A phenylalanine on a loop of the target, a DUF1905 domain-containing protein from Alphaproteobacteria, is the landmark of this binding site: several side chains of our binder, a nanobody, gather around it.

The target sequence is MTGTYRFASTIWRYPGEAAWRFVTLPEPISREIQLFHPRRAGFGSVKVTAAIGGSEWRTSLFPDKKTGRYLLPIKADVRKKEHLEDGAELEVSLVVPCD

The starting nanobody is QVQLVESGGGLVQAGGSLRLSCAASERFSSFLIVGWFRQAPGKEREFVAAILIFGGKTDYADSVKGRFTISRDNNKNTISLQMNSLKPEDTAVYYCAADEDGEGESKPEFYEHWGQGTQVTVSS

Backbone model:
């Protein structure tokens, strides 16, 4: 079945010179995705459609071994359109397809 | 416009080694996944190796595991493919590709940016 999740979190910058920013999924949501969405793409990832504000895009959740939680990458054009700065709190909606 | 340029191809005897390099017009930290693909004449483009830019995780096609190594050099802003124990069946044009959306890895249709390729020929 298709999973739909909504949560609030903060945007953060990956350490080093990487340009990428992420939102970490709450532990209960990460655990639910691990249990009910066992299909994996490359690098252990889970395909999703993400929505923040007026932006919606396809991307993937990547596992963070240190925390057991998933990371959602937030691409630069979404950050610019939605005016997201490092440390900003935001509401995220995810759709995880059943197949 | 993102431009990717492969280099390091050539002619080598079976059992030999080559090192391919991919340079980009912008920093590789702007992509989520970078991959190497290859295409022999009359065949479909096939996956060789990929690297996840954050964290540095790698993945390989079964046919090259243990022989090829993908790596990233942040200082030079390049992605390299070290190819050891080369076989005639490794003969192909090798392409560097980059994926911004995170759906990629082994499927070429998910990569948005491609180089023009470099020829590798392995003689028996």
């Amino acid at each position: 079945m298709t999973g739909t999740y909504r949560f609030a979190s903060t945007i953060w910058r990956y350490p080093g010179e990487a340009a990428w920013r992420f939102v970490t999924l709450p532990e209960p949501i990460s655990r639910e995705i691990q249990l009910f969405h066992p299909r994996r793409a490359g690098f252990g990832s889970v395909k999703v459609t993400a929505a923040i504000g007026g932006s919606e895009w396809r991307t993937s959740l990547f596992p963070d071994k240190k925390t057991g939680r998933y990371l959602l990458p937030i691409k630069a054009d979404v950050r610019k359109k939605e005016h997201l700065e490092d440390g900003a709190e935001l509401e995220v909606s995810l759709v995880v397809p059943c197949d | 416009q993102v431009q990717l340029v492969e280099s390091g191809g050539g002619l080598v005897q079976a059992g030999g080694s080559l090192r391919l390099s991919c340079a980009a017009s912008e920093r590789f930290s702007s992509f989520l996944i970078v991959g190497w693909f290859r295409q022999a004449p009359g065949k479909e483009r096939e996956f060789v190796a990929a690297i996840l830019i954050f964290g540095g995780k790698t993945d390989y096609a079964d046919s090259v595991k243990g022989r090829f190594t993908i790596s990233r050099d942040n200082n030079k802003n390049t992605i390299s493919l070290q190819m050891n124990s080369l076989k005639p069946e490794d003969t192909a044009v090798y392409y560097c590709a980059a994926d911004e959306d995170g759906e990629g890895e082994s499927k070429p249709e998910f990569y948005e940016h491609w180089g023009q390729g470099t020829q590798v020929t392995v003689s028996s």

Every structure and outcome here is a model's prediction, and none has been checked by experiment. Residues are numbered sequentially along each chain, without an antibody numbering scheme.

That phenylalanine is the target's Phe43. Its Tyr14, Trp20, Phe22, Phe62 and Pro73 offer more nonpolar surface, met by the binder's CDR1 and CDR2 loops. CDR3 lies along the target's strand from Arg58 to Ser60, near its Lys47 and Lys75. Each design puts one mutation into the baseline, the best binder so far, and is compared with it.

We begin with Leu52 to Ala in CDR2, where the leucine packs against the target's Phe43 and Phe62. For this variant, predicted affinity relative to the baseline falls. Alanine still touches Phe43 but cannot reach Phe62, which the binder's Phe54 also loses. New contacts with the target's Trp20 and Glu17 do not compensate, suggesting that leucine's bulk is needed between the two rings.

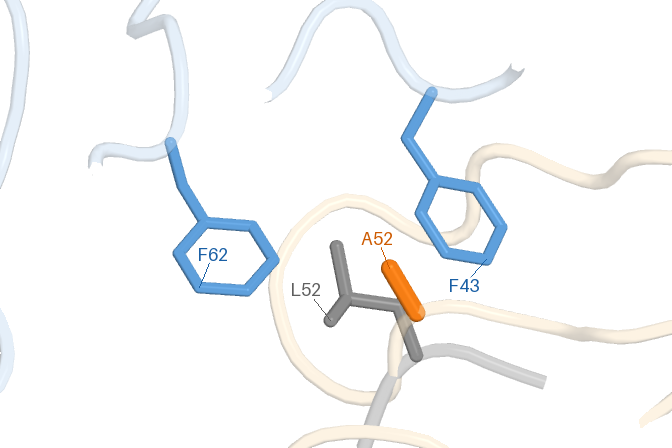
Leu52 to Ala near the target's Phe43 and Phe62, with the old side chain gray, the new one orange and target residues blue. Dashes in these pictures mark polar contacts in a single prediction; a bond that most other predictions lack is treated as absent in the text.

Next is Thr58 to Ala, at a CDR2 residue that only grazes the target's Phe43. Predicted affinity stays about the same. Alanine is just as marginal a contact, and the loss of a hydrogen bond from the binder's Gly55 backbone to the target's Tyr14 has little apparent cost. The baseline keeps threonine.

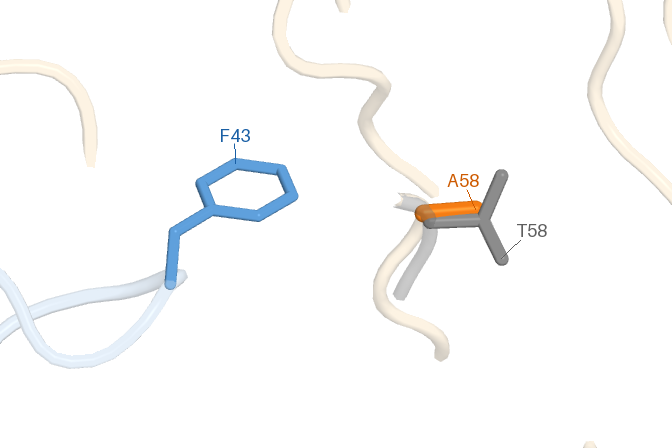
Thr58 to Ala beside the target's Phe43.

In CDR3, Glu105 to Gln changes a residue that brushes the target's Gly42. If you make this mutation, modelled binding stays roughly where it was. Glutamine packs against the target's Ala41 and Gly42 and hydrogen bonds to its Ser45, but added contacts need not add up to a gain, and the mutation is not kept.

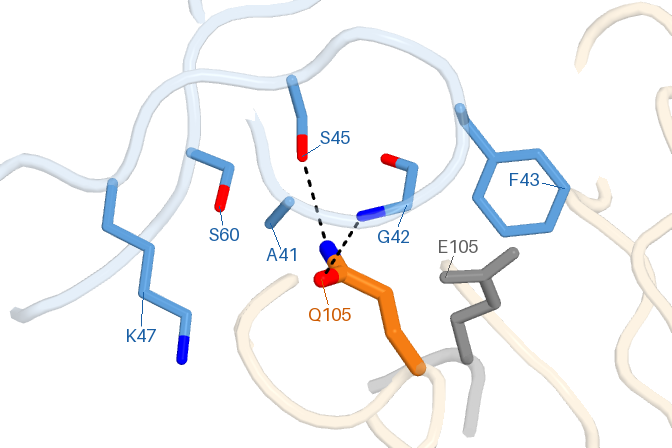
Glu105 to Gln with the target's Ala41, Gly42, Phe43, Ser45, Lys47 and Ser60.

Leu32 to Tyr takes us to CDR1, where the leucine rests against the target's Trp20 and Pro73. The mutation is predicted to make a looser binder. Tyrosine keeps both partners, and the binder's Phe54 gains contact with Trp20, so the contacts do not explain the drop. The larger, rigid ring may fit less comfortably.

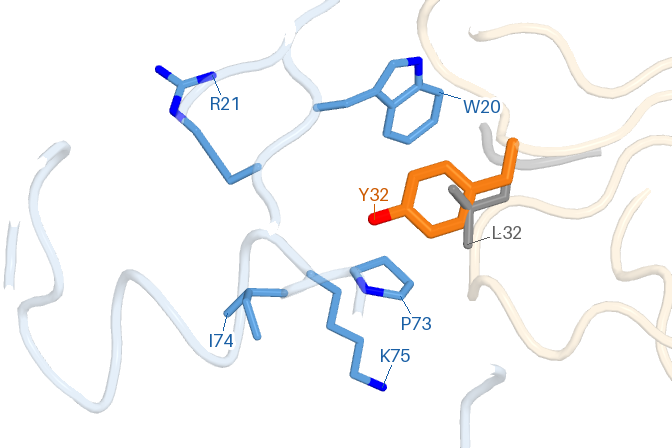
Leu32 to Tyr with the target's Trp20, Arg21, Pro73, Ile74 and Lys75.

Leu32 to Asp puts a charge in that same spot against the target's Trp20 and Pro73. Here predicted affinity falls sharply, and the model finds no reliable bound arrangement. A plausible reason is that a carboxylate pays heavily for leaving water and gets little back from nonpolar neighbors.

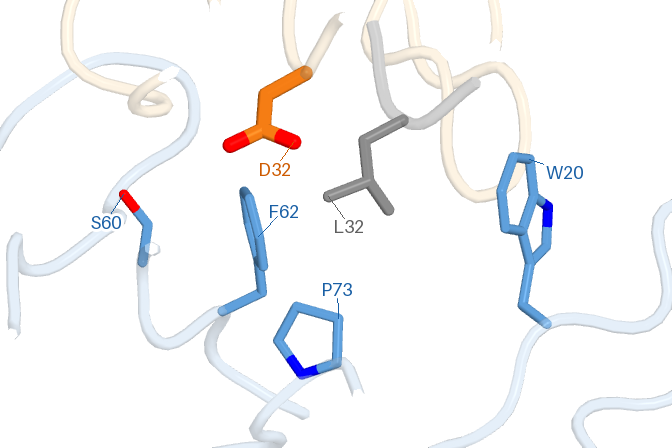
Leu32 to Asp with the target's Trp20, Ser60, Phe62 and Pro73.

Thr58 to Val returns to the binder residue at the fringe of the target's Phe43. Computed affinity is essentially unchanged, and the baseline stands. Valine, with a methyl in place of the hydroxyl, makes the same faint contact. Together with alanine, it suggests that this side chain contributes little.

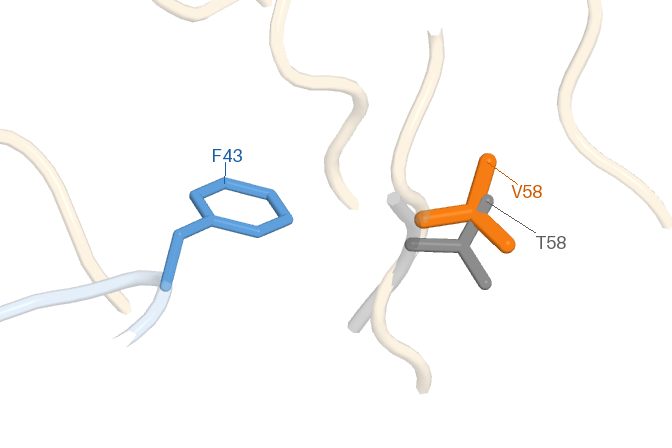
Thr58 to Val beside the target's Phe43.

Glu103 to Arg reverses a charge in CDR3, where the glutamate packs against the target's Arg58 and forms a salt bridge with it. If you make this mutation, predicted binding goes up, and this design becomes the baseline. Arginine packs against the target's Arg58 and Thr59, despite the neighboring like charge. Exposed salt bridges are often worth little, and packing along the strand may matter more here.

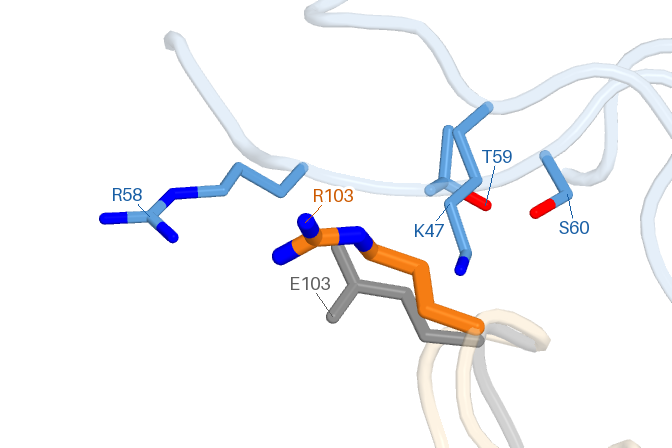
Glu103 to Arg with the target's Lys47, Arg58, Thr59 and Ser60.

Leu32 to Phe offers a purely nonpolar ring in place of the leucine touching the target's Trp20 and Pro73. The expected result is a looser binder. Phenylalanine keeps those partners and also reaches the target's Phe22 and Phe62, while the binder's Glu105 leaves the target's Gly42. Since both aromatic replacements are disfavored, ring size or shape seems a likelier problem than tyrosine's hydroxyl.

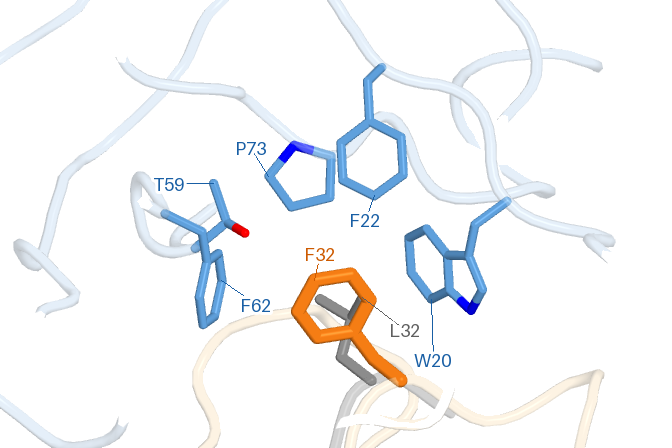
Leu32 to Phe with the target's Trp20, Phe22, Thr59, Phe62 and Pro73.

Phe54 to Leu alters a CDR2 ring nestled among the target's Tyr14, Phe22 and Phe62. For this variant, predicted affinity falls. Leucine keeps Tyr14 and Phe22 and picks up the target's Glu17 and Trp20, but loses Phe62. The binder's Lys57 also sits near the target's like-charged Lys65. A flat phenyl ring probably fills this aromatic cluster better.

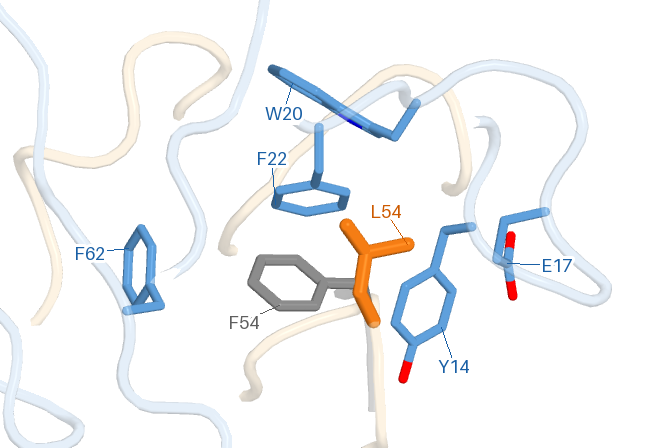
Phe54 to Leu with the target's Tyr14, Glu17, Trp20, Phe22 and Phe62.

Leu32 to Asp now comes up on the baseline carrying Arg103, again replacing the leucine against the target's Trp20 and Pro73. Predicted affinity goes far down. As before, no trustworthy complex emerges, consistent with this patch rejecting a charged group.

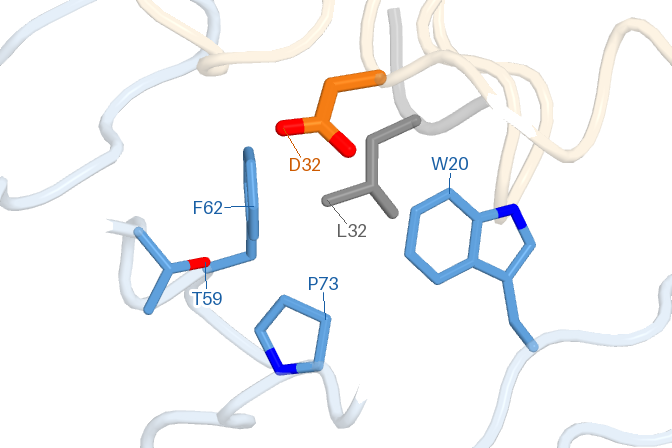
Leu32 to Asp with the target's Trp20, Thr59, Phe62 and Pro73.

Gly102 to Ser adds a side chain in CDR3, where the glycine's backbone hydrogen bonds to the target's Ser60. If you make this mutation, modelled binding drops steeply. Serine retains that bond and touches the target's Phe62, but the binder's Asp101 loses its backbone hydrogen bond to the target's Thr59. The loop may lie too close to the strand to accommodate a side chain.

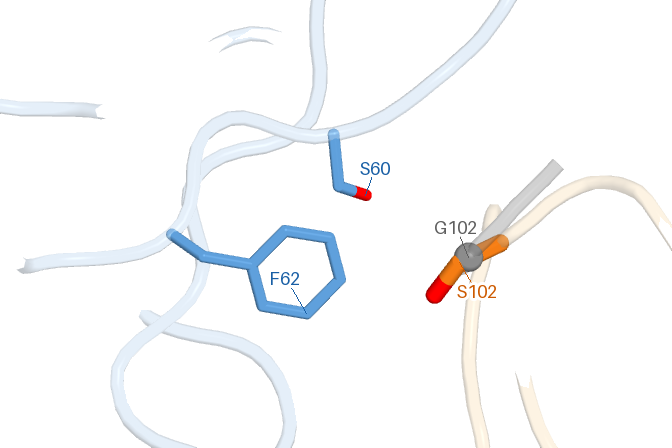
Gly102 to Ser with the target's Ser60 and Phe62.

Glu112 to Asp shortens a CDR3 residue that has no lasting contact with the target. This is predicted to give a looser binder. Aspartate makes no steady contact either, so the interface offers no explanation.

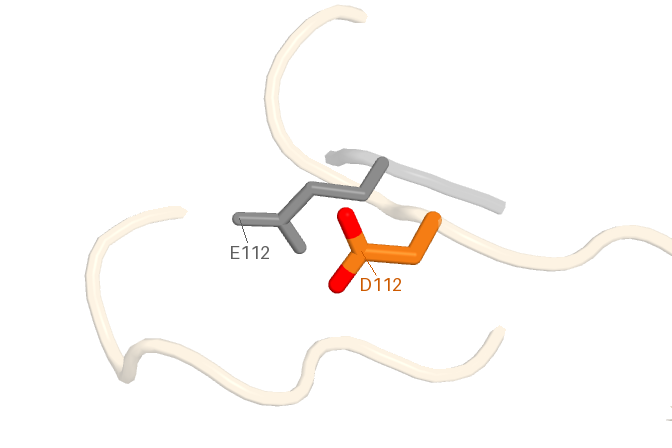
Glu112 to Asp, with no target residue close enough to draw.

Glu112 to Gln keeps the length of that same noncontacting residue and removes its charge. Predicted affinity rises, and Gln112 joins Arg103 in the baseline. Glutamine also stays clear of the target, and the only new feature, the binder's Lys57 near the target's Lys65, is hardly favorable. An indirect effect on CDR3 shape or overall charge could account for both results at this position, but that is conjecture.

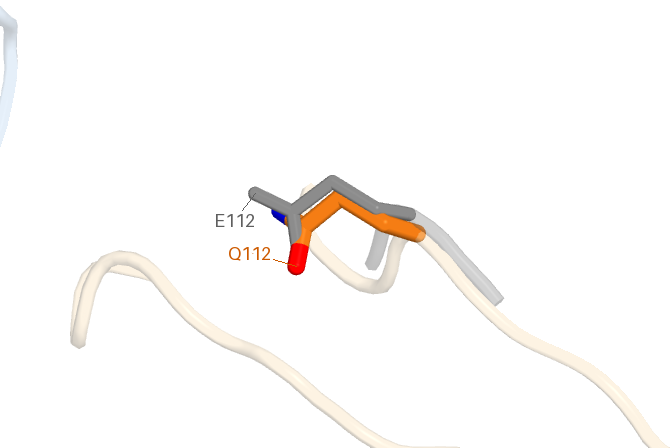
Glu112 to Gln, with no target residue close enough to draw.

Leu32 to Gly removes the side chain that packs against the target's Trp20 and Pro73. Computed affinity goes down a long way. Glycine scarcely reaches Trp20 and loses Pro73. CDR3 gains backbone hydrogen bonds to the target's Ser60 and Gly42 but gives up packing on its Lys47 and Gly42. Empty space and a floppier CDR1 are the likely costs.

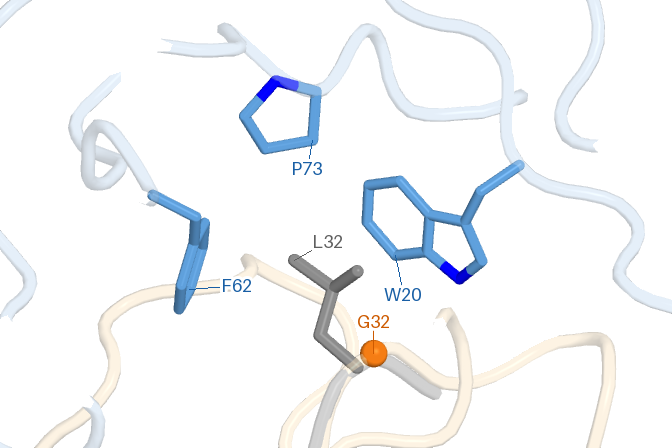
Leu32 to Gly with the target's Trp20, Phe62 and Pro73.

Gly104 to Asp changes a CDR3 glycine with no steady hold on the target. If you make this mutation, predicted binding goes up, and Asp104 is carried forward. Aspartate packs against the target's Lys47 and forms a salt bridge with it, the likely source of the gain, while the binder's Arg103 leaves that lysine.

Other contacts shift too. The binder's Leu32 reaches the target's Phe62, its Ser29 trades a hydrogen bond with the target's Trp20 for one with Ala19, and its Lys57 moves from the target's Lys65 to bond with the Phe43 backbone.

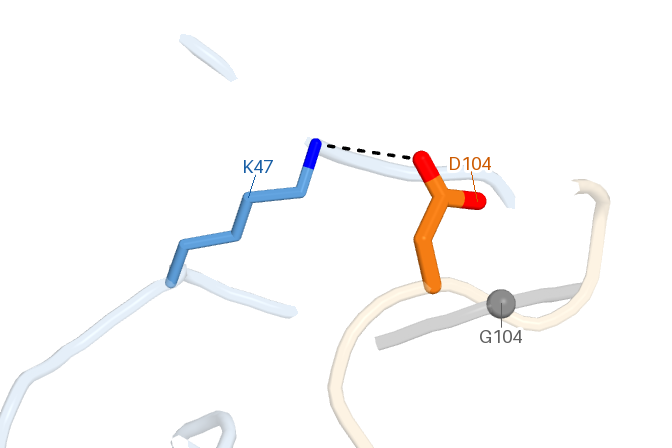
Gly104 to Asp beside the target's Lys47.

Phe54 to Leu is tried on this new baseline, where the ring still meets the target's Tyr14, Phe22 and Phe62. The model predicts a looser binder. Leucine again gains the target's Trp20 and misses Phe62, and the binder's Gly55 loses its hydrogen bond to Tyr14. The repeat supports the idea that reaching Phe62 matters.

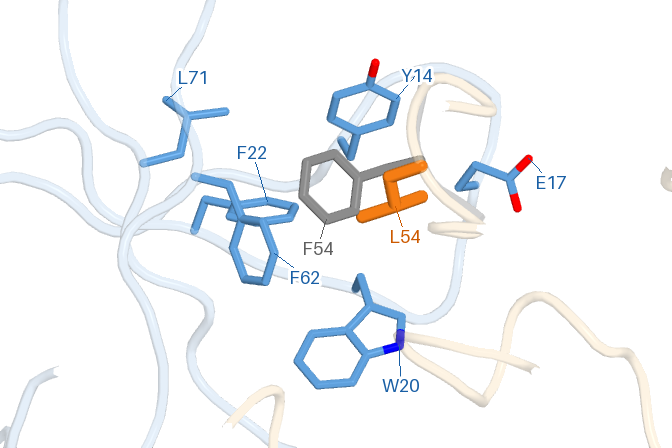
Phe54 to Leu with the target's Tyr14, Glu17, Trp20, Phe22, Phe62 and Leu71.

Gly102 to Ala adds just a methyl where the binder's backbone pairs with the target's Ser60. For this variant, predicted affinity falls sharply. The hydrogen bonds survive and alanine touches the target's Phe62, so no lost contact explains it. Taken with serine, the result suggests crowding against Phe62, or a backbone conformation that only glycine adopts easily.

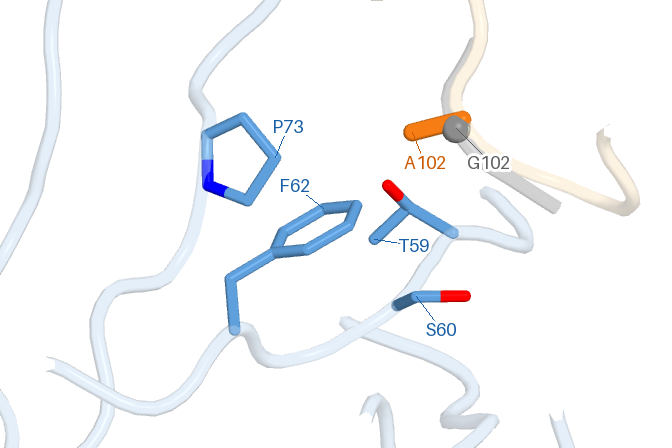
Gly102 to Ala with the target's Thr59, Ser60, Phe62 and Pro73.

Leu32 to Ile swaps in an isomer for the leucine now touching the target's Trp20, Phe62 and Pro73. Predicted affinity goes far down. Isoleucine keeps these partners, but CDR1 rearranges: the binder's Arg27 loses its salt bridge to the target's Glu17, and its Ser29 and Ser30 lose backbone hydrogen bonds to Ala19 and Trp20 respectively, although Ser29 gains one to Trp20. Branching next to the backbone may disturb the loop.

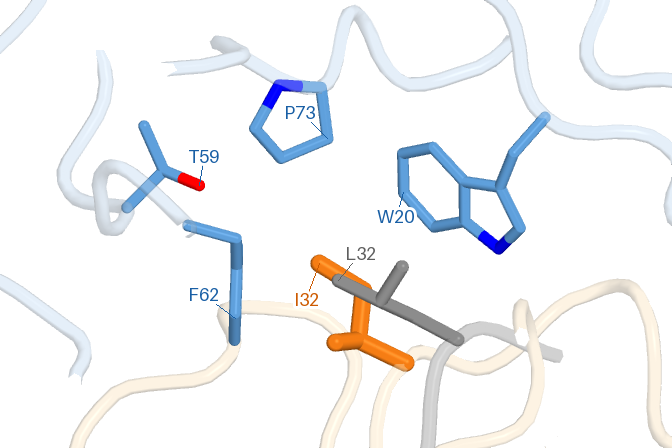
Leu32 to Ile with the target's Trp20, Thr59, Phe62 and Pro73.

Phe54 to Trp enlarges the ring lying among the target's Tyr14, Phe22 and Phe62. If you make this mutation, modelled binding goes down. Tryptophan keeps those neighbors and adds the target's Leu71, while the binder's Ser29 slips off the target's Ala18. Reaching Phe62 is evidently not enough, and the bigger ring may nudge the binder out of position.

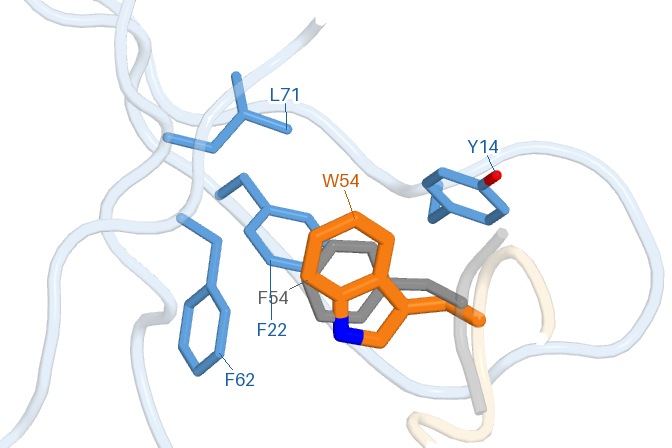
Phe54 to Trp with the target's Tyr14, Phe22, Phe62 and Leu71.

The best design overall carries Glu103 to Arg, Gly104 to Asp and Glu112 to Gln, all in CDR3. It is predicted to bind far better than the starting nanobody, and its interface is modelled with confidence.

Its sequence is QVQLVESGGGLVQAGGSLRLSCAASERFSSFLIVGWFRQAPGKEREFVAAILIFGGKTDYADSVKGRFTISRDNNKNTISLQMNSLKPEDTAVYYCAADEDGRDESKPEFYQHWGQGTQVTVSS

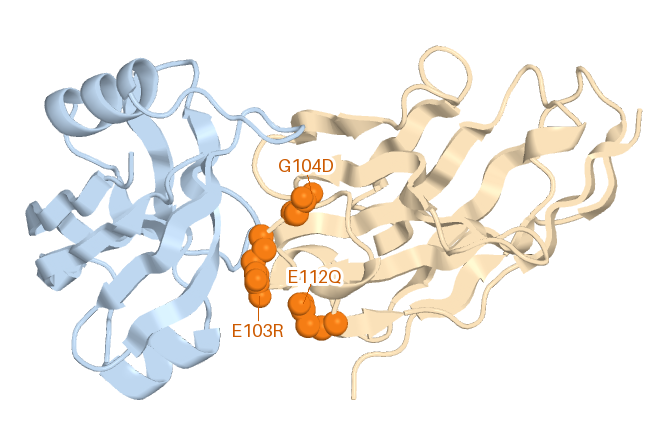
The final complex, with the target pale blue, the binder pale orange and the side chains that differ from the start as orange spheres.

What does this target want? The predictions favor nonpolar side chains of closely matched shape around its Phe62: the binder's Leu32 toward the target's Trp20 and Pro73, Leu52 toward Phe43, and Phe54 toward Tyr14 and Phe22. Along the target's strand at Ser60, they favor glycine at binder position 102, followed by arginine at 103 for packing and aspartate at 104 to pair with the target's Lys47. Glutamine is preferred at binder position 112 for unclear reasons, while positions 58 and 105 tolerate the changes tried. Salt bridges from the binder's Arg27 and Asp101 to the target's Glu17 and Lys75 are also present, though neither binder residue was mutated.

The predictions argue against even a small side chain at binder position 102; against charge, a gap, an aromatic ring or early branching at 32; against shrinking 52; against a smaller or larger residue at 54; and against aspartate at 112. On this surface, the model appears to reward a good fit more than extra contacts.